# Interface substitutions in an antibody Fv directed at the eggless Tudor domain

The target is a Tudor domain of eggless, a histone-lysine N-methyltransferase from *Drosophila melanogaster*.

Target sequence: RLTIGTRVIAYFDGTTLSRGKDKGVVQSAFYPGIIAEPLKQANRYRYLIFYDDGYTQYVPHRDVRLVCQASEKV

The site combines a cluster of aromatic residues beside an aspartate, a neighboring hydrophobic surface, and a charged flank. The binder is an antibody Fv, numbered sequentially along each chain.

Starting sequences: VH: QVQLVQSGAEVKKPGASVKVSCKASGYTFTKFFMHWVRQAPGQGLEWMGRIIPIVGLTKYAPRLQDRVTMTRDTSTSTVYMELSSLRSEDTAVYYCARQDKGRPGLAYWGQGTTVTVSS VL: DVVMTQSPLSLPVTLGQPASISCKSSQSLLGSYGFTTLNWFQQRPGQSPRRLIYEVSSRDSGVPDRFSGSGSGTDFTLKISRVEAEDVGVYYCMQGKNGLPTFGQGTRLEIK

Predicted structure:
């Protein structure tokens, strides 16, 4: 279970943002970010991920991986 | 609805500091980045930096990083921007702007805070 | 840093005629996620900026369909098909690549 501020890579689902004019260029893949909300029932047990490029998504636990631990913020 | 209400106008002398507040309402404060953008009289928009309210992490424009500090108070849903060592060229309207849902756009803007730096 | 260059800086237009504003970036705005983070803002006199277009060509809610955005890579355009009196103001492009937004200098649209 990962804590707020942890440095991760997480699967970005580009299809949730790719309406209309961005067809064919969207890339769903793992990208770096941080944990902004822990797993909780209100979020269907998903992490909120703040990606480095400013995108945000709720991502299932299975789609979040440590690359290196976040700085020792706790 | 989403509202960003900023603190009132300020007049400062060179060398002083100013701290502008931006109170957010109508959404979950910790789910969105908050940005600051300023505009000198008759000039264009200049991005100053942003804060991630849930963790307090900041990123600043390189030109300002030595003088700008952004903080927040999650209990009052308020972000702050402090600019130190003020000069006359810091005279501007300062805006907070909330990031878009899920993407890095600046969807909602505060009303602006005029800061005047004069001798 | 990504430099955004707008042209023209001043754009007088006759009511009912089209207007076109160019925005060029110093490097490609295609991000690693496959999105191009290019936005357009309108600032009417005395008002806060208002977003018109996000992701190159997507209109924000409540923006009239006479506004359209296009472009790719380093070249982007905002078009107004028929300029109305309420369109007077300054238009800015903004890029958000790598979480370091930068704005163009602005284009002042005026009715002549």
């Amino acid at each position: 279970r990962l804590t707020i501020g942890t440095r991760v890579i997480a699967y970005f689902d580009g299809t949730t943002l790719s309406r209309g004019k961005d067809k064919g260029v969207v890339q769903s893949a793992f990208y770096p970010g941080i944990i902004a909300e822990p797993l909780k029932q209100a979020n269907r047990y998903r992490y909120l991920i703040f990606y480095d490029d400013g995108y945000t998504q709720y991502v299932p636990h299975r789609d979040v991986r440590l690359v290196c631990q976040a700085s020792e913020k706790v | 609805q989403v509202q960003l209400v900023q603190s009132g106008a300020e007049v400062k002398k060179p060398g002083a500091s100013v701290k502008v507040s931006c109170k957010a309402s109508g959404y979950t404060f910790t789910k969105f980045f908050m940005h600051w953008v300023r505009q000198a009289p008759g000039q264009g928009l200049e991005w100053m930096g942003r804060i991630i309210p849930i963790v307090g992490l900041t990123k600043y424009a390189p030109r300002l990083q030595d003088r700008v500090t952004m903080t927040r108070d999650t209990s009052t849903s308020t972000v702050y921007m402090e600019l130190s060592s003020l000069r006359s060229e810091d005279t501007a309207v300062y805006y907070c702007a909330r990031q878009d849902k899920g993407r890095p756009g600046l969807a909602y803007w505060g009303q602006g805070t005029t800061v005047t730096v004069s001798s | 840093d990504v430099v955004m260059t707008q042209s023209p800086l001043s754009l007088p237009v006759t009511l009912g005629q089209p207007a076109s504003i160019s925005c060029k970036s110093s490097q490609s705005l295609l991000g690693s996620y496959g999105f191009t983070t290019l936005n357009w803002f309108q600032q009417r006199p005395g008002q806060s900026p208002r977003r018109l277009i996000y992701e190159v060509s997507s209109r924000d809610s409540g923006v009239p369909d006479r506004f359209s955005g296009s472009g790719s890579g380093t070249d982007f355009t905002l078009k107004i098909s028929r300029v109305e009196a309420e369109d007077v103001g300054v238009y800015y492009c903004m890029q958000g690549k790598n979480g370091l937004p930068t704005f163009g200098q602005g284009t002042r649209l005026e009715i002549k």

Initially, light Tyr33 and Phe35 share the aromatic cluster of target Phe12, Tyr31, Tyr51 and Tyr55, next to Asp53. Heavy Phe33, Ile52 and Ile54 cover the hydrophobic surface around target Ile4, Ala36 and Phe50. All structures and outcomes here are a model's predictions, not laboratory measurements. Each mutant is compared with the parent sequence, the best design up to that point.

## Mutant 1

Heavy p.Ile52Gln with heavy p.Val55Thr is strongly disfavored by the calculation, and the parent sequence stands. In the parent, heavy Ile52 rests on target Phe50, while heavy Val55 grazes target Ile4, Gly5 and Ile34. The mutant cannot be placed reliably, so its contacts are unknown. Polar side chains probably suit this hydrophobic surface poorly, although neither substitution is tested alone.

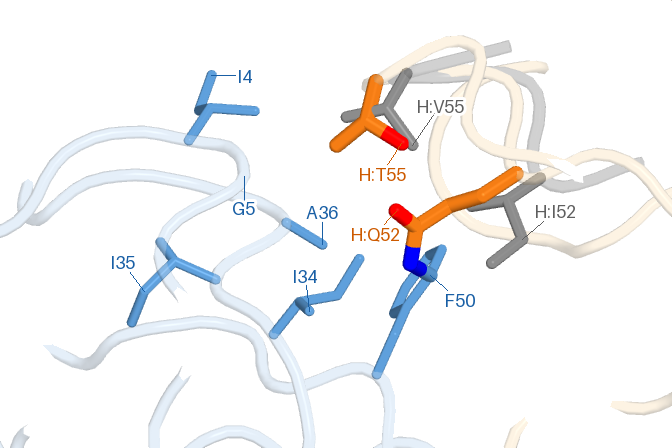
Heavy p.Ile52Gln and p.Val55Thr near target Ile4, Ile34 and Phe50, with old side chains gray, new ones orange and target residues blue. Throughout, dashed lines are the polar contacts of just the one model drawn; the discussion ignores those that don't recur across predictions.

## Mutant 2

Light p.Ser32Tyr and p.Gly34Leu are together predicted to be damaging and are not retained. Light Leu34 reaches target Phe12, Tyr51, Asp53 and Tyr55, but light residue 32 loses its backbone hydrogen bond to target Tyr31. Hydrogen bonds from heavy Gly102 and Arg103 to the target backbone also disappear. The added bulk may shift the Fv, at a cost that new CDR-H2 packing does not offset.

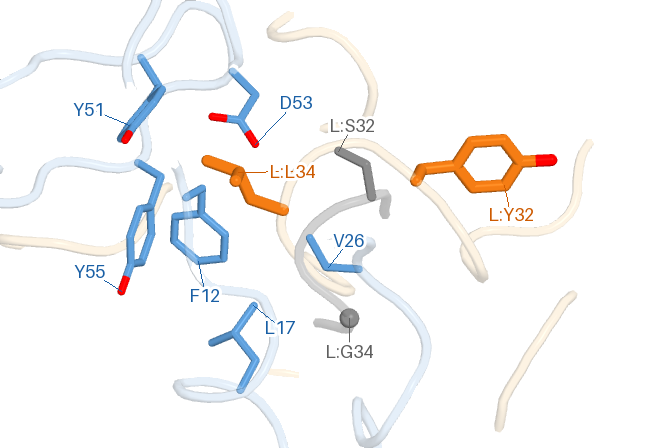
Light p.Ser32Tyr and p.Gly34Leu near target Phe12, Tyr51, Asp53 and Tyr55, with the old binder superimposed on the new pose.

## Mutant 3

Light p.Tyr33Lys with light p.Asn98Gly is strongly favored by the calculation, and this mutant becomes the parent sequence. Light Lys33 preserves the tyrosine's packing and its backbone hydrogen bond with target Gln27, adding contact with target Tyr55 and a salt bridge to Asp53. A cation plausibly suits this pocket because both aromatic faces and a carboxylate can stabilize it. Light Gly98 only skims the target, but adjacent light Gly99 gains a backbone hydrogen bond with target Asp53, so either substitution could contribute.

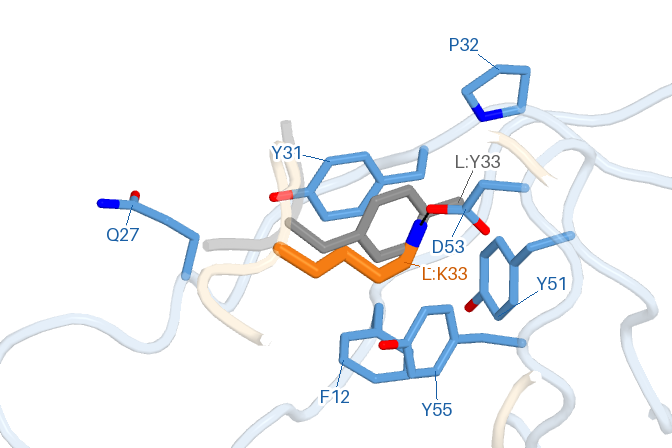
Light p.Tyr33Lys among target Phe12, Tyr31, Tyr51, Asp53 and Tyr55.

## Mutant 4

Combining heavy p.Phe33Leu with light p.Phe35Trp is predicted to be damaging, so neither is kept. Heavy Leu33 holds target Phe50 but gives up Gly54 and Thr56. Light Trp35 loses target Ser18, Asp22 and Val26, and light Lys33 no longer bonds to the backbone of target Gln27. The larger indole may displace CDR-L1, though the two substitutions' effects cannot be separated.

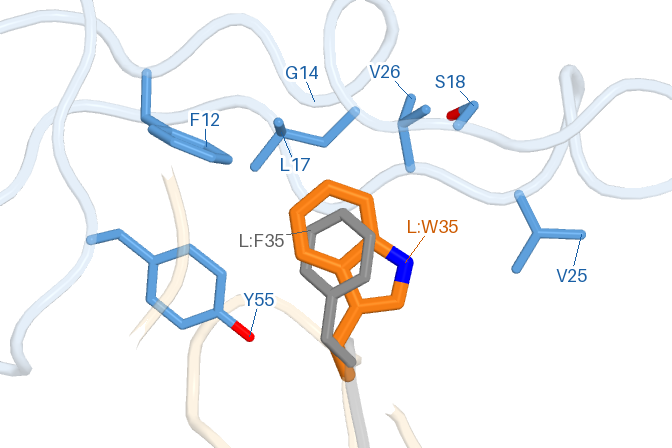
Light p.Phe35Trp beside target Phe12, Gly14, Leu17 and Tyr55.

## Mutant 5

Light p.Lys33Arg and p.Gly98Asn are predicted to be tolerated, with no clear gain, and the parent sequence remains. Arginine keeps the aromatic contacts and the salt bridge to target Asp53, while light Asn98 stays peripheral. This mutant differs from the starting design only at light position 33, yet matches the improved parent. That points to the positive charge as the important feature.

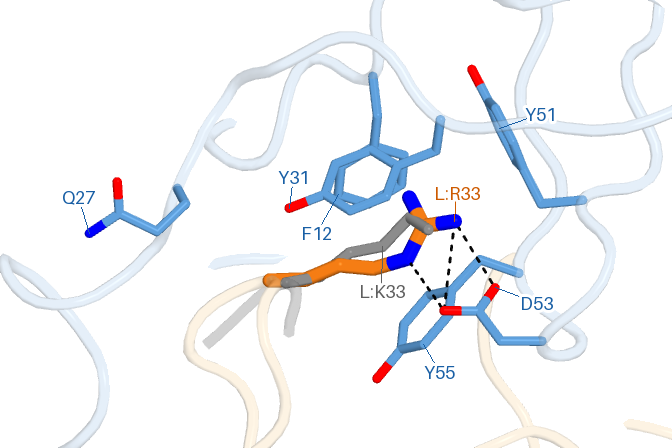
Light p.Lys33Arg with target Phe12, Tyr31, Tyr51, Asp53 and Tyr55.

## Mutant 6

Heavy p.Ile54Val with light p.Gly96Ser is slightly favored by the calculation, and both enter the parent sequence. Valine covers target Ile4 and Ala36 as isoleucine does, and light position 96 remains at the margin of target Asp53. Light Thr37 loses a hydrogen bond to target Tyr55. The contacts do not explain the small gain.

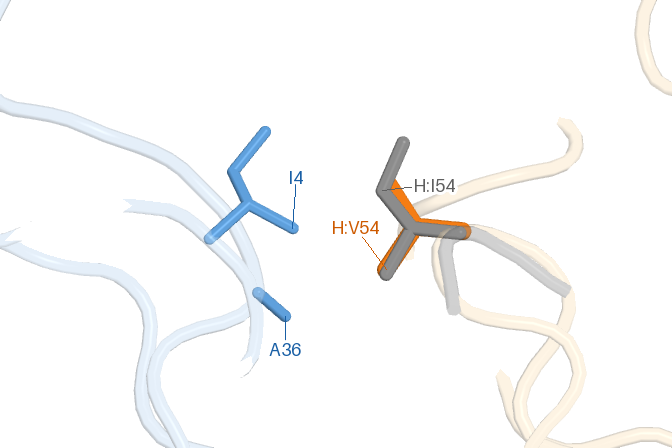
Heavy p.Ile54Val against target Ile4 and Ala36.

## Mutant 7

Heavy p.Ala107Leu, light p.Thr37Pro and light p.Ser58Asn are jointly predicted to be slightly advantageous, and all are carried forward. Heavy position 107 has no stable target contact in either form. Light Pro37 touches target Tyr55 less than threonine does, and the glancing contact of light residue 58 moves from target Lys21 to Arg19. Any benefit may be indirect, since heavy Leu57 now meets target Ile34 and light Lys33 regains packing against target Asp53.

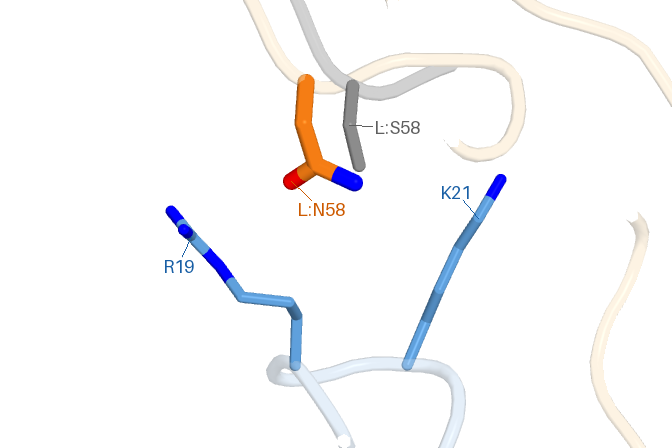
Light p.Ser58Asn near target Arg19 and Lys21.

## Mutant 8

Light p.Glu55His with light p.Gly98Ser is disfavored by the calculation and set aside. Locally, histidine looks suitable: it removes a negative charge near target Asp22 and forms hydrogen bonds with target Asp22 and Tyr55. However, light Ser98 makes no lasting contact, heavy Lys31 loses its salt bridge to target Glu37, and heavy-chain packing against target Gly54 and Ile34 diminishes. These distant losses may outweigh the local gain.

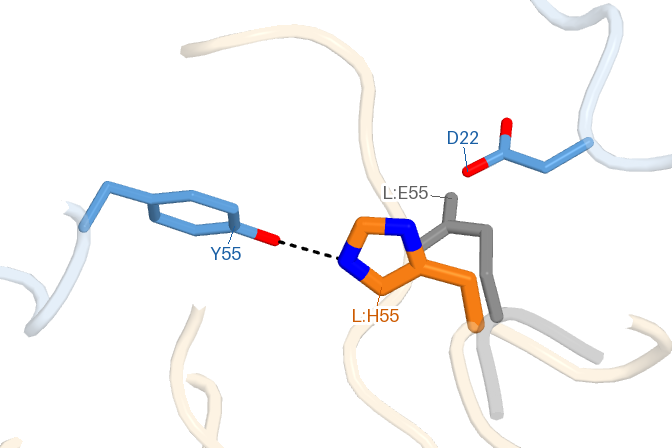
Light p.Glu55His beside target Asp22 and Tyr55.

## Mutant 9

Light p.Lys33Arg and p.Gly98Asn, applied to the updated parent sequence, are again predicted to be neutral and are not adopted. Light Arg33 retains the aromatic contacts, the backbone bond to target Gln27 and the salt bridge to target Asp53, which light Asn98 merely brushes. The pocket appears to accept either cation.

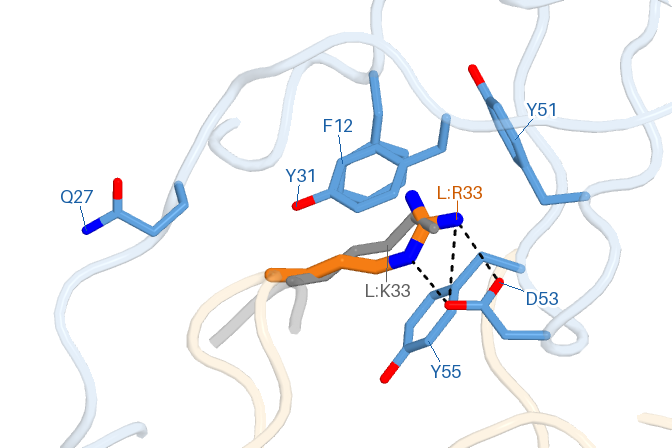
Light p.Lys33Arg amid target Phe12, Gln27, Tyr31, Tyr51, Asp53 and Tyr55.

## Mutant 10

Heavy p.Phe33Tyr with light p.Gly98Asp is neither favored nor disfavored by the calculation, leaving the parent sequence in place. Tyrosine preserves the ring's packing and adds a hydrogen bond to the backbone of target Tyr51. Light Asp98 stays marginal, while heavy Lys59 and light Gly99 lose their bonds to the backbone of target Asp52 and Asp53, respectively. Gains and losses seem to cancel.

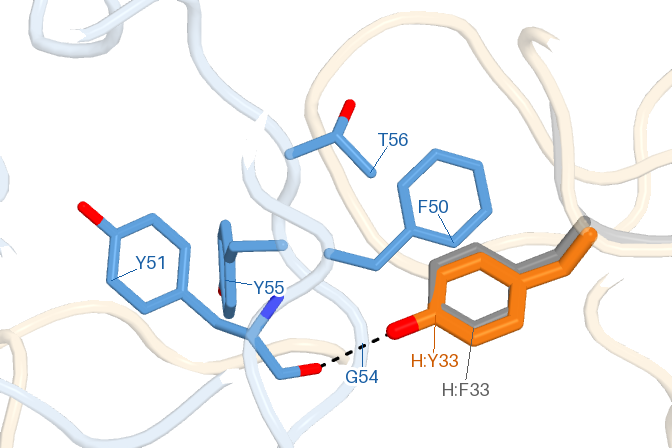
Heavy p.Phe33Tyr near target Phe50, Tyr51, Gly54 and Thr56.

## Mutant 11

The combination of light p.Leu30Phe, p.Ser32Asn and p.Gly99Lys is predicted to be damaging and is dropped. Light Phe30 and Asn32 add packing against target Val25 and Tyr31, but light Lys99 lacks the glycine's backbone bond to target Asp53. Heavy-chain contacts with target Ile34, Glu37 and Asp52 also lapse. Mutant 10 absorbs several of the same losses, so they explain this outcome only in part.

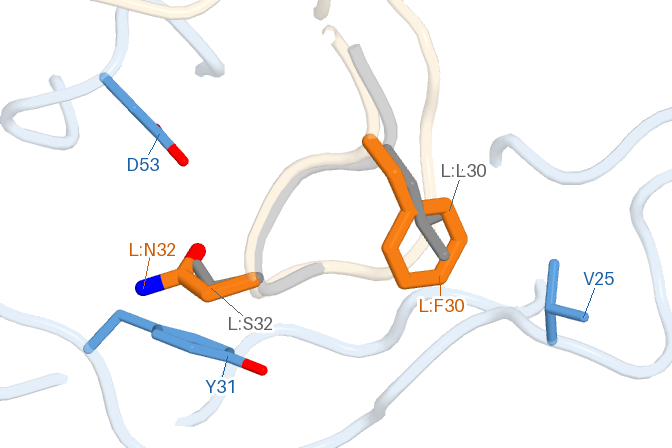
Light p.Leu30Phe and p.Ser32Asn with target Val25, Tyr31 and Asp53.

## Mutant 12

Heavy p.Val55Ser with light p.Lys33Ile is predicted to be severely damaging, and the parent sequence is retained. In the parent, heavy Val55 lies against target Ile4 and light Lys33 fills the aromatic pocket. No dependable arrangement emerges for the mutant. Branched, uncharged isoleucine cannot form the salt bridge to target Asp53, and serine offers little hydrophobic surface, so either substitution may be responsible.

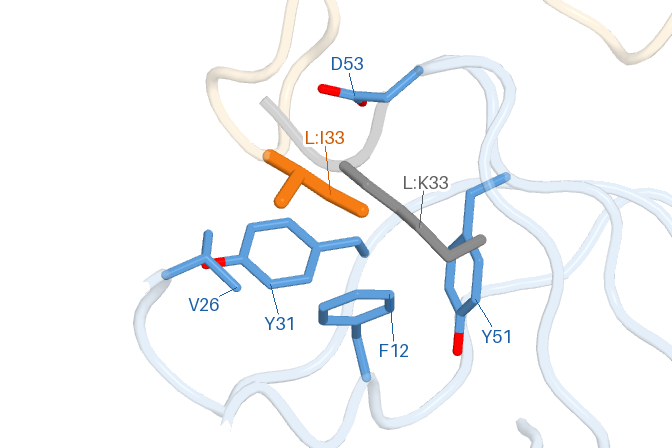
Light p.Lys33Ile near target Phe12, Tyr31, Tyr51 and Asp53, with the old binder superimposed on the new pose.

## Mutant 13

Heavy p.Phe33Ser, heavy p.Arg103Val and light p.Asn58Glu are together predicted to be tolerated, without displacing the parent sequence. Heavy Ser33 keeps only slight contact with target Phe50, and heavy Val103 holds target Tyr55 but releases Leu17. Light Glu58 forms a salt bridge with target Arg19, which may compensate. In this combination, the ring at heavy position 33 appears dispensable.

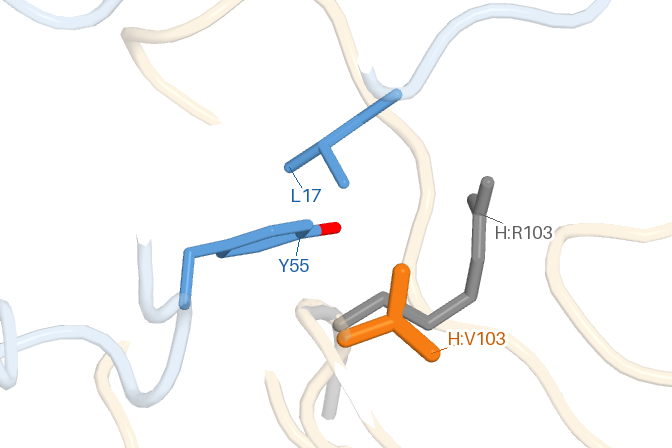
Heavy p.Arg103Val beside target Leu17 and Tyr55.

## Mutant 14

Light p.Leu29Val with light p.Lys33His is disfavored by the calculation and is not carried forward. Light position 29 makes no persistent target contact before or after. Light His33 loses target Tyr51 and replaces the salt bridge to target Asp53 with a hydrogen bond. Shorter and mostly uncharged at neutral pH, histidine is the likelier cause, although an indirect effect of the valine remains possible.

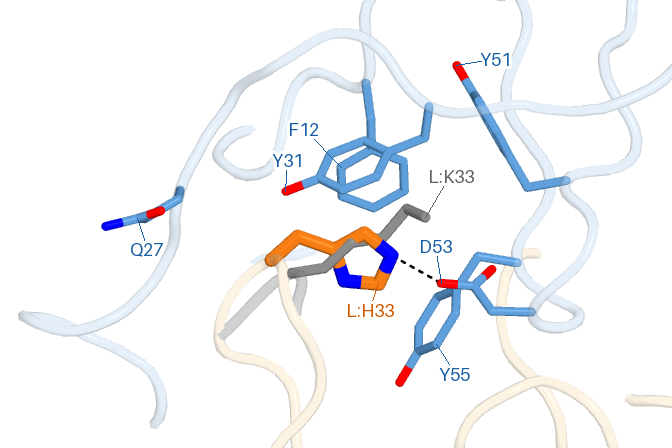
Light p.Lys33His among target Phe12, Tyr31, Tyr51, Asp53 and Tyr55.

## Mutant 15

Heavy p.Gln99Ser, light p.Pro37Leu and light p.Asp60Ser are predicted to be neutral overall, so the parent sequence is unchanged. Heavy Ser99 lacks the glutamine's hydrogen bond to the backbone of target Gly54. Light residue 37 still only grazes target Tyr55, and light residue 60 remains outside the interface. New packing of heavy Val55 and Pro104 against target Ile34 and Gly54 may balance the lost bond.

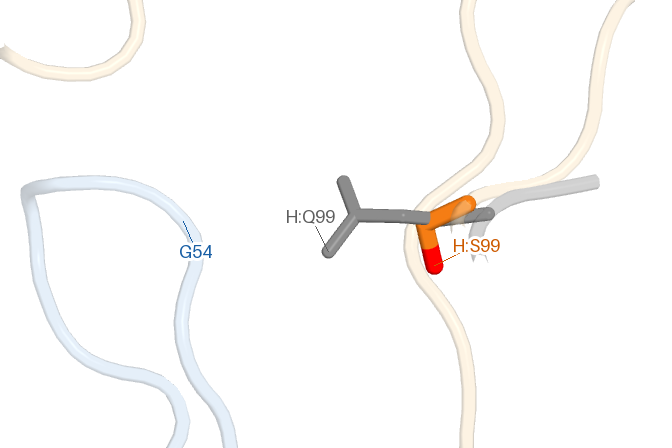
Heavy p.Gln99Ser near target Gly54.

## The preferred design and what the target requires

Mutant 7 ranks highest overall and is strongly favored by the calculation over the starting design. It carries heavy p.Ile54Val and p.Ala107Leu, with light p.Tyr33Lys, p.Thr37Pro, p.Ser58Asn, p.Gly96Ser and p.Asn98Gly.

Final sequences: VH: QVQLVQSGAEVKKPGASVKVSCKASGYTFTKFFMHWVRQAPGQGLEWMGRIIPVVGLTKYAPRLQDRVTMTRDTSTSTVYMELSSLRSEDTAVYYCARQDKGRPGLLYWGQGTTVTVSS VL: DVVMTQSPLSLPVTLGQPASISCKSSQSLLGSKGFTPLNWFQQRPGQSPRRLIYEVSNRDSGVPDRFSGSGSGTDFTLKISRVEAEDVGVYYCMQSKGGLPTFGQGTRLEIK

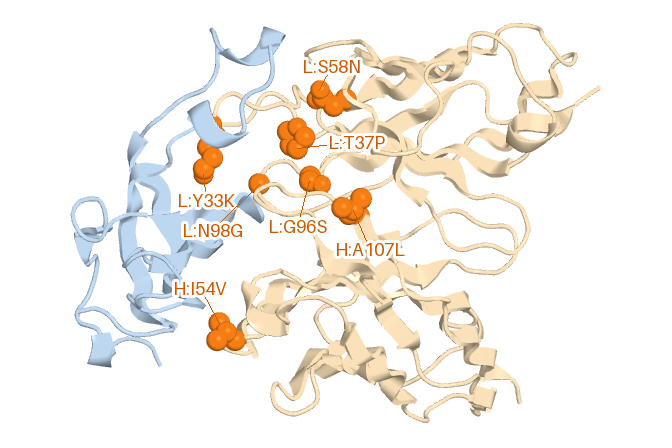
The final complex, with the target pale blue, the binder pale orange and side chains that differ from the start as orange spheres.

Above all, the predictions favor a long cation, lysine or arginine, at light position 33, where it sits among target Phe12, Tyr31, Tyr51 and Tyr55 and pairs with Asp53. In the preferred designs, small light Ser32 and Gly34 flank it, and light Phe35 covers target Leu17 and Val26. They also keep aliphatic side chains at heavy positions 52, 54, 55 and 57, over target Ile4, Ile34, Ala36 and Phe50.

Heavy Lys31 adds a salt bridge to target Glu37, while heavy Gly102 and light Gly99 bond to the backbone of target Thr56 and Asp53. Heavy positions 33, 99 and 103 and light position 98 allow more variation, at least in some combinations.

The predictions argue against uncharged residues at light position 33, extra bulk around it, and polar replacements in the hydrophobic face of CDR-H2, although most of this evidence comes from combined substitutions. They also caution against judging a substitution by its own new contacts, since these can coincide with losses on the other chain.